Biochemist: The target is an ASCH domain-containing protein from an Elusimicrobiota bacterium: MSASPLRPYRIGWYGDDGLGERLIQSVLSGRKTATAAPSYDPQEGAEGELLSLVDKGGKARGTLRITAVEFRPFSSFDEALAAKLGAPLADIKAMTSFANSRPIGPDEEMRVTYFELVP

The starting binder is: SEELERKAEEQAELDVKFVKKMGMTLEEALDVLAVKFEKFLEYMGVENPEEHFDANEARVRRVWAEQ

The predicted pose of the binder on its target:
């Protein structure tokens, strides 16, 4: 094989009913440039890595380049990060807890992955 | 147990706030949140998960009405 496909990277999957697609569109428009998950989440990316952005069904929707990865407690999330995550800070706890199917507390160590869409 | 009930109440309040903001109807929310509740019970380590779904549906309906 002449080239390997890019490793898939799923962003914005919340379940059905169109919520994941809203987040995919936010990434494709450039409004969402980061994603966050508990530090133990198995979906990782490394700074500089190119990844295929995939939707819930595994369909490629674009190519991402990881620009930075940081770990920080959930309580440290601020308005600047919330904007990159694509939501007002006031909504971040409910959004993050919904995405993880449990309350995310202030001391939870979160992995924040920054990215940009590659044309 | 008391810890399970406290956490389930907190999660329902957060979830209902979120799904209402996303524009779901109650019926859509009940379907989605039942699936999320299964994962919640796994997180909490509940051994008999099926015994809790009717209580959680009632919880979601109550929280929905209160918000």
């Amino acid at each position: 094989m002449s080239a390997s496909p890019l490793r898939p990277y799923r962003i914005g999957w919340y379940g059905d009913d169109g919520l994941g697609e809203r987040l995919i569109q936010s990434v494709l428009s450039g409004r969402k440039t980061a994603t966050a998950a508990p530090s133990y989440d198995p979906q990782e990316g490394a700074e500089g890595e190119l990844l295929s952005l995939v939707d819930k069904g595994g369909k490629a929707r674009g190519t991402l380049r990881i620009t930075a990865v940081e770990f920080r407690p959930f309580s440290s999330f601020d308005e600047a990060l919330a904007a990159k995550l694509g939501a007002p800070l006031a909504d971040i706890k409910a959004m993050t807890s919904f995405a993880n199917s449990r309350p995310i507390g202030p001391d939870e160590e979160m992995r924040v992955t920054y990215f940009e869409l590659v044309p | 147990s008391e810890e399970l009930e406290r956490k389930a109440e907190e999660q329902a309040e957060l979830d209902v706030k979120f799904v209402k903001k996303m524009g779901m109807t109650l019926e859509e929310a009940l379907d989605v949140l039942a699936v999320k509740f299964e994962k919640f019970l796994e997180y909490m380590g509940v051994e008999n998960p099926e015994e809790h779904f009717d209580a959680n549906e009632a919880r979601v309906r109550r929280v929905w009405a209160e918000q």

Structural biologist: Every structure and effect here comes from comparing computed models, not from measurement.

Biochemist: What do the binder edits V19E and Y43A do to binding?

Structural biologist: They greatly weaken predicted binding, leaving no reliable pose. In the starting design, our reference, V19 in the first helix touches target F98, and Y43 in the second rests on target R102. Putting charge beside an aromatic ring and removing a large side chain could both hurt.

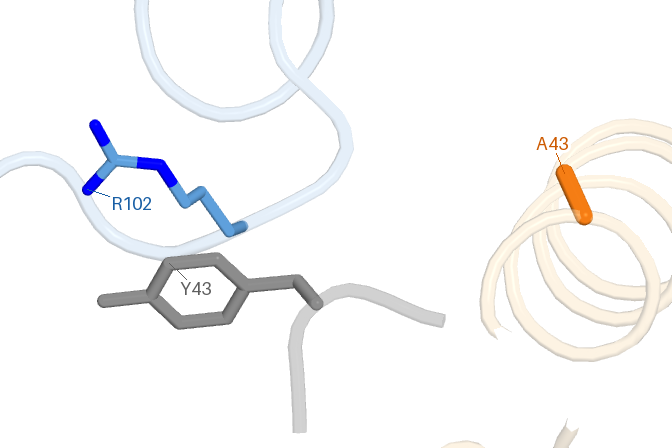
Y43A near R102, overlaid on the earlier pose, with the old side chain gray, the new one orange and target residues blue. The close-ups each come from a single predicted structure, whose polar contacts are dashed; some don't hold up in repeat predictions, and the text doesn't count them.

Biochemist: Would a Q11R, D15L variant outcompete the reference?

Structural biologist: No, it is predicted to lose badly, with no dependable placement. Both sit in the first helix, where Q11 hydrogen-bonds to the target's S97 backbone and lies against R102 and P103, while D15 grazes F98. Arginine might be repelled by R102.

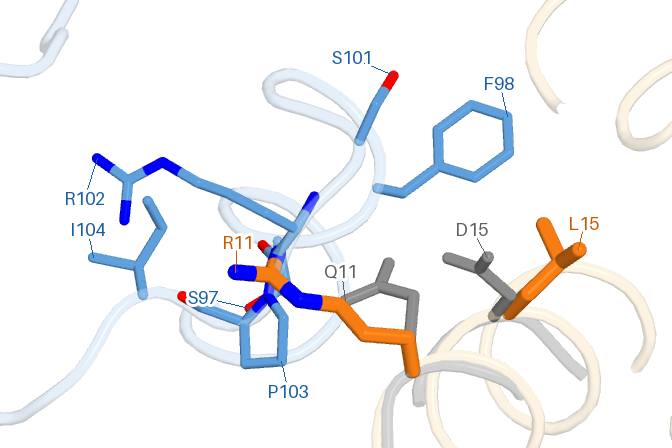
Q11R and D15L overlaid on the earlier pose, near target S97, F98, R102 and P103.

Biochemist: What's the likely effect of D15N with Y43F?

Structural biologist: Likely a large gain in binding, and this becomes the reference. N15 sheds a charge and brushes target S97 and F98; F43 drops a hydroxyl and stays against R102. Binder Q11 switches its hydrogen bond to the target's S101 backbone. These modest shifts don't readily explain the gain.

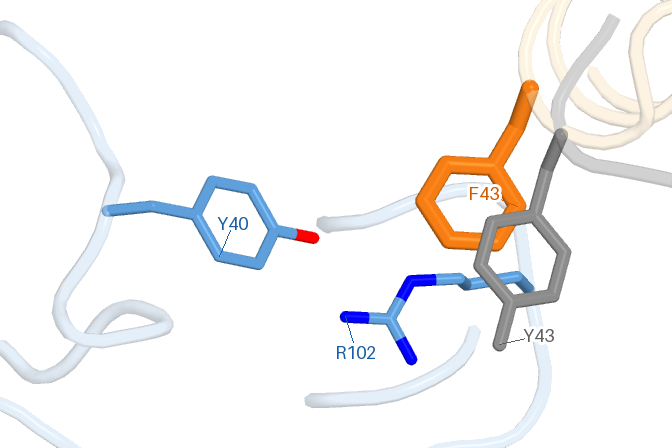
Y43F with target Y40 and R102.

Biochemist: Do E10N and L14Y make a better binder?

Structural biologist: No, a far worse one in the prediction, without a convincing pose. Asparagine cannot keep E10's salt bridge to target K93, and tyrosine may crowd L14's site among target K93, A94, S97 and P103.

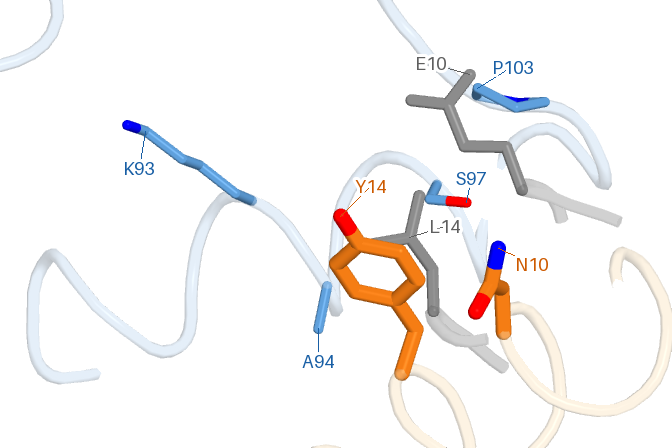
L14Y and E10N with target K93, A94, S97 and P103.

Biochemist: Could Q11L and L14D cost the binder some grip?

Structural biologist: No, the modelled grip tightens, and both edits carry forward into the reference. L11 gives up glutamine's hydrogen bond but extends its contact from target P103 to S97, S101 and R102. D14 leaves P103, yet gains a salt bridge to K93 and a hydrogen bond to S97. Together they seem to match the surface better: nonpolar against the target's loop, acidic against its helix.

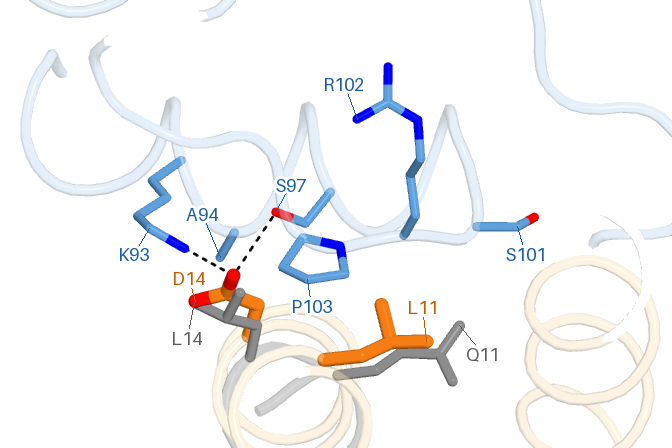
L14D and Q11L with target K93, S97, S101, R102 and P103.

Biochemist: Do F18L and K21R improve recognition of the target?

Structural biologist: No, predicted recognition worsens. F18, in the first helix, nestles among target W13, A94, M95 and F98. Leucine reaches target L19 but loses W13 and A94, perhaps filling the site less well. R21 keeps lysine's salt bridge to target D91, though less snugly.

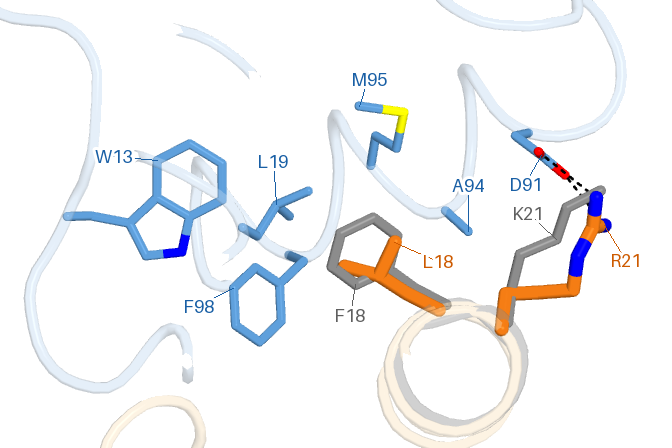
F18L and K21R with target W13, D91, A94, M95 and F98.

Biochemist: What does F18L do alongside K36L?

Structural biologist: The pair sharply weakens computed binding. L18 again misses target W13 and A94. In the second helix, L36 still touches target F98 but loses lysine's hydrogen bond to that backbone and its contact with S101, which may deepen the loss.

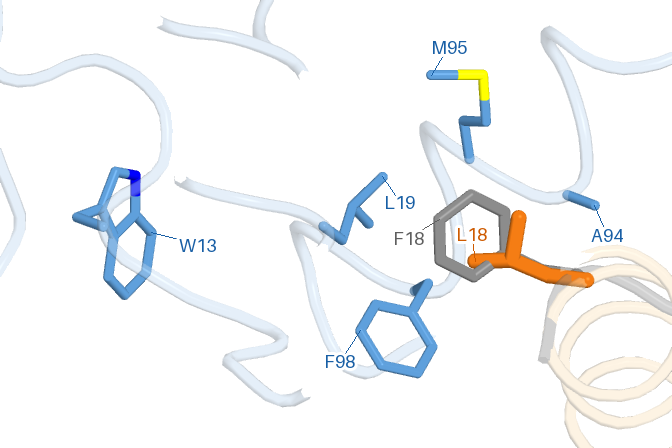
F18L with target W13, A94, M95 and F98.

Biochemist: Would D14W with F40L outcompete the reference?

Structural biologist: No, it is expected to fall far behind. Tryptophan keeps aspartate's neighbours but forms neither the salt bridge to target K93 nor the hydrogen bond to S97. Binder F40, in the second helix, covers target R102 and P103; leucine reaches only R102.

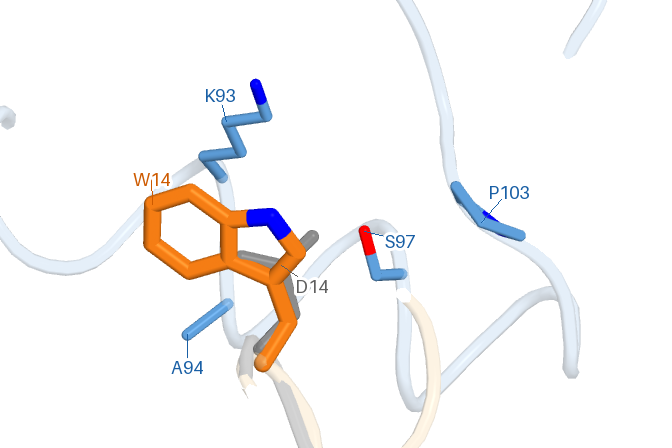
D14W with target K93, A94 and S97.

Biochemist: What's the likely effect of L11I and F18M?

Structural biologist: Likely a large loss in binding. Isoleucine loses target S97, while methionine trades W13 and A94 for target L19. Both remain hydrophobic, so shape appears to matter too.

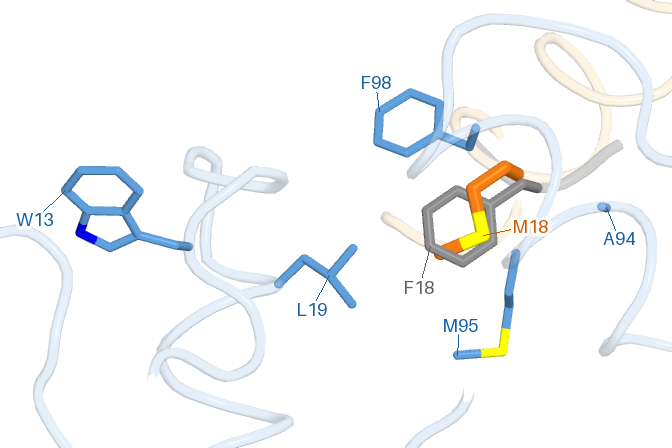
F18M with target W13, L19, A94, M95 and F98.

Biochemist: Do F18Y and F40S make a better binder?

Structural biologist: No, a worse one by prediction. Tyrosine keeps target A94, M95 and F98 but swaps W13 for L19, perhaps to accommodate its hydroxyl. Serine lets go of R102 and P103 and only skims S101.

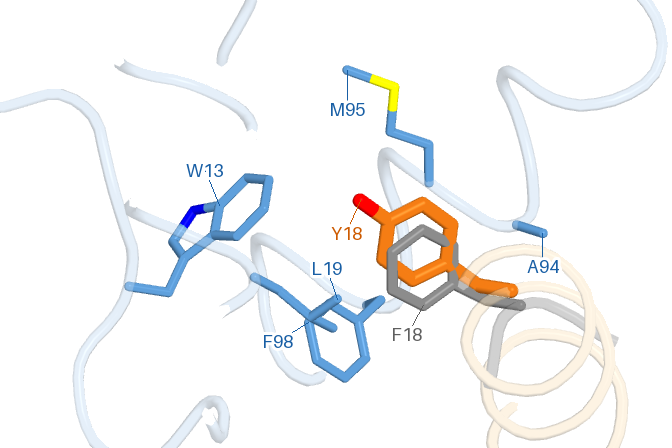
F18Y with target W13, L19, A94, M95 and F98.

Biochemist: Could M22Y and K36L cost some grip?

Structural biologist: Yes, the modelled grip loosens greatly. Binder M22, ending the first helix, touches target L19 and makes a backbone hydrogen bond to target R22. Tyrosine leans on both but loses that bond. L36 again lacks its bond to target F98, so two polar links disappear together.

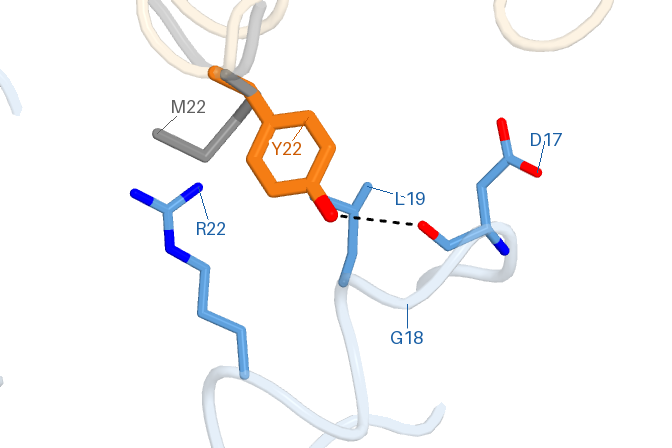
M22Y with target L19 and R22.

Biochemist: Do K17P and K21I improve recognition?

Structural biologist: No, computed recognition is far worse. Binder K17 hydrogen-bonds to the target's A90 backbone and touches A94. Proline holds neither and probably distorts the first helix. Isoleucine loses the salt bridge to target D91 and hardly reaches it.

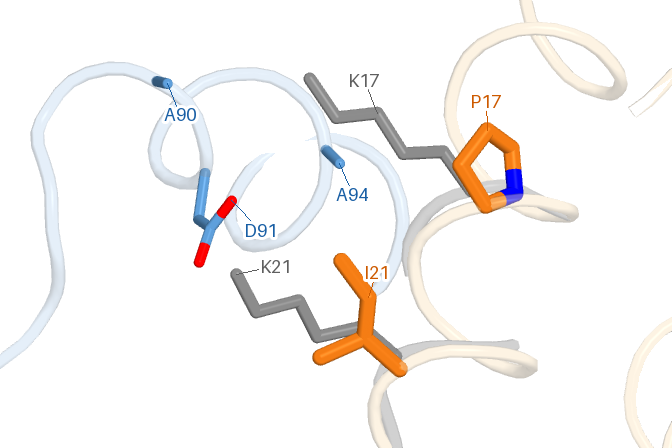
K17P and K21I with target A90, D91 and A94.

Biochemist: What do K21E and F40Y do to binding?

Structural biologist: They markedly weaken predicted binding. Tyrosine retains the contacts with target R102 and P103, but E21 replaces attraction to target D91 with like charges side by side. That repulsion is the likelier cause, even though binder K17 now pairs with D91.

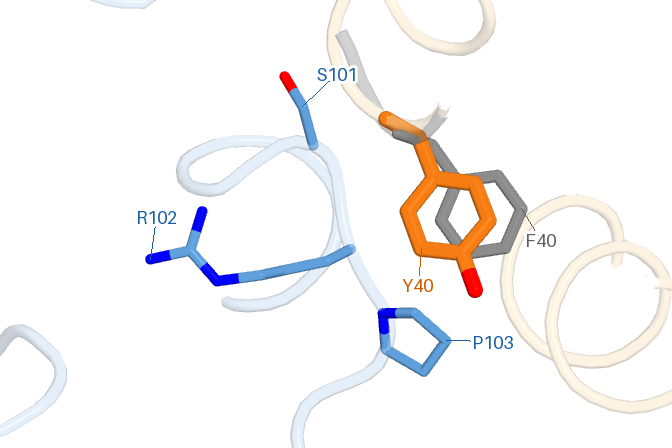
F40Y with target S101, R102 and P103.

Biochemist: Would V19T with K21N outcompete the reference?

Structural biologist: Plausibly not; they look evenly matched in the models, so the reference stays. Threonine has only a glancing contact with target F98. Asparagine hydrogen-bonds to target D91, and binder K17 takes over the salt bridge, which may compensate.

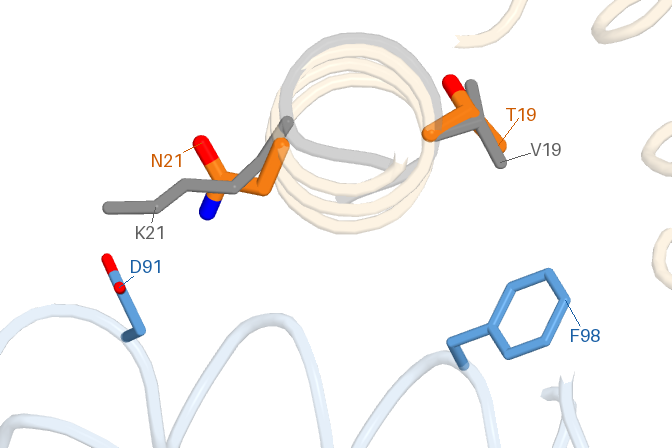
K21N and V19T with target D91 and F98.

Biochemist: What's the likely effect of E10D and V19D?

Structural biologist: Likely a large loss, with no trustworthy pose. The shorter D10 may struggle to reach target K93 and P103, and D19 again brings charge to valine's place beside target F98.

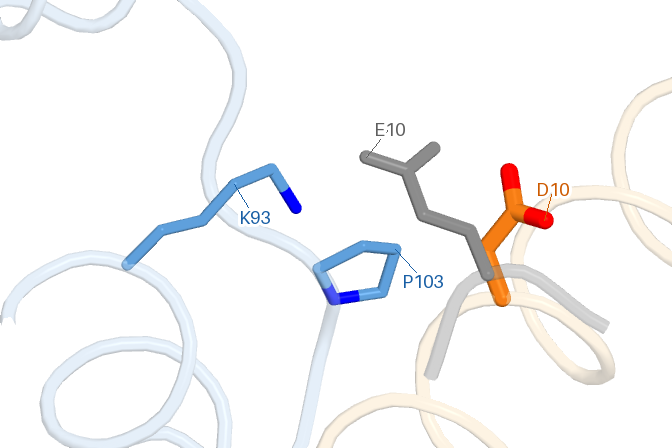
E10D overlaid on the earlier pose, near target K93 and P103.

Biochemist: Do D14F and F40D make a better binder?

Structural biologist: No, a much worse one is predicted, and its placement is uncertain. Phenylalanine cannot make D14's polar bonds to target K93 and S97. Aspartate might seem a partner for target R102, but it removes the ring covering R102 and P103.

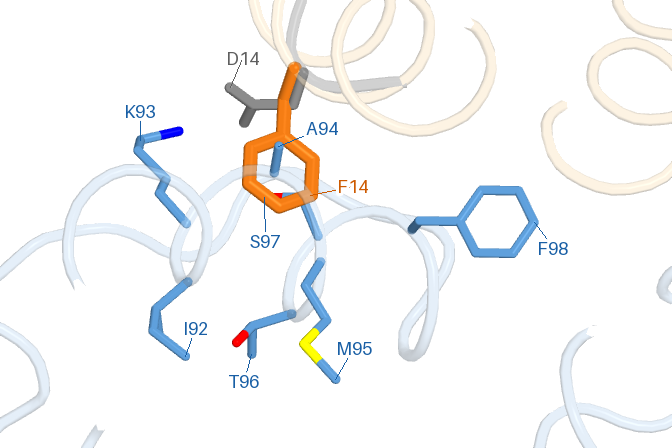
D14F overlaid on the earlier pose, near target K93, A94 and S97.

Biochemist: Could L11F and D14E cost some grip?

Structural biologist: Yes, the predicted grip loosens greatly. F11 keeps the target's loop but loses S97. E14 merely touches target K93, without the salt bridge or the S97 hydrogen bond. The charge is unchanged, so side-chain length seems to matter.

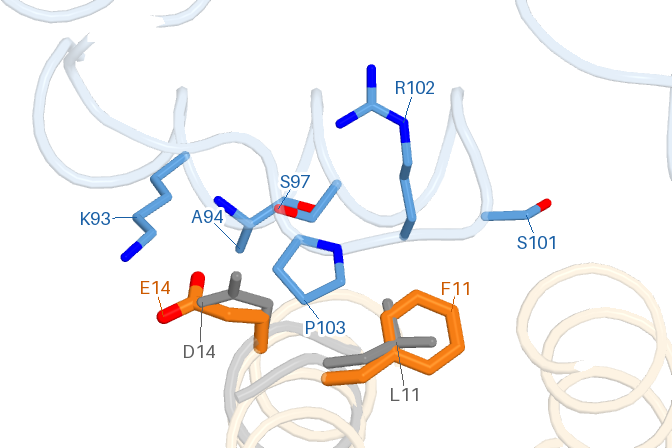
L11F and D14E with target K93, S97, S101, R102 and P103.

Biochemist: Which design comes out best?

Structural biologist: The one carrying Q11L, L14D, D15N and Y43F. Its predicted binding is far better than the start's, and its interface is confidently modelled: SEELERKAEELAEDNVKFVKKMGMTLEEALDVLAVKFEKFLEFMGVENPEEHFDANEARVRRVWAEQ

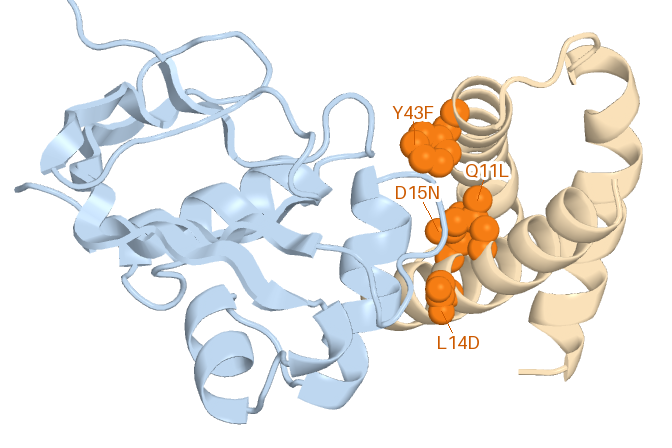
The final complex, target pale blue and binder pale orange, with side chains that differ from the start as orange spheres.

Biochemist: So what does this target want from a binder?

Structural biologist: The predictions favor a hydrophobic centre with polar partners around it, though paired edits leave individual contributions uncertain. Binder F18 fits among target W13, A94, M95 and F98, while binder V19, V32 and L33 surround F98. Binder L11, F40 and F43 cover the target's loop around R102, and binder M22 and M24 meet target L19.

Among the polar partners, they favor binder E10 and D14 for target K93, K36 for the target's F98 backbone, and K17 and K21 near target A90 and D91. Neutral asparagine at 15 belongs to the best design, and asparagine at 21 with threonine at 19 appears tolerated.

They argue against acids at binder positions 19 and 21, aromatics or glutamate at 14, proline at 17, leucine at 36, and replacing the phenylalanines at 18 and 40.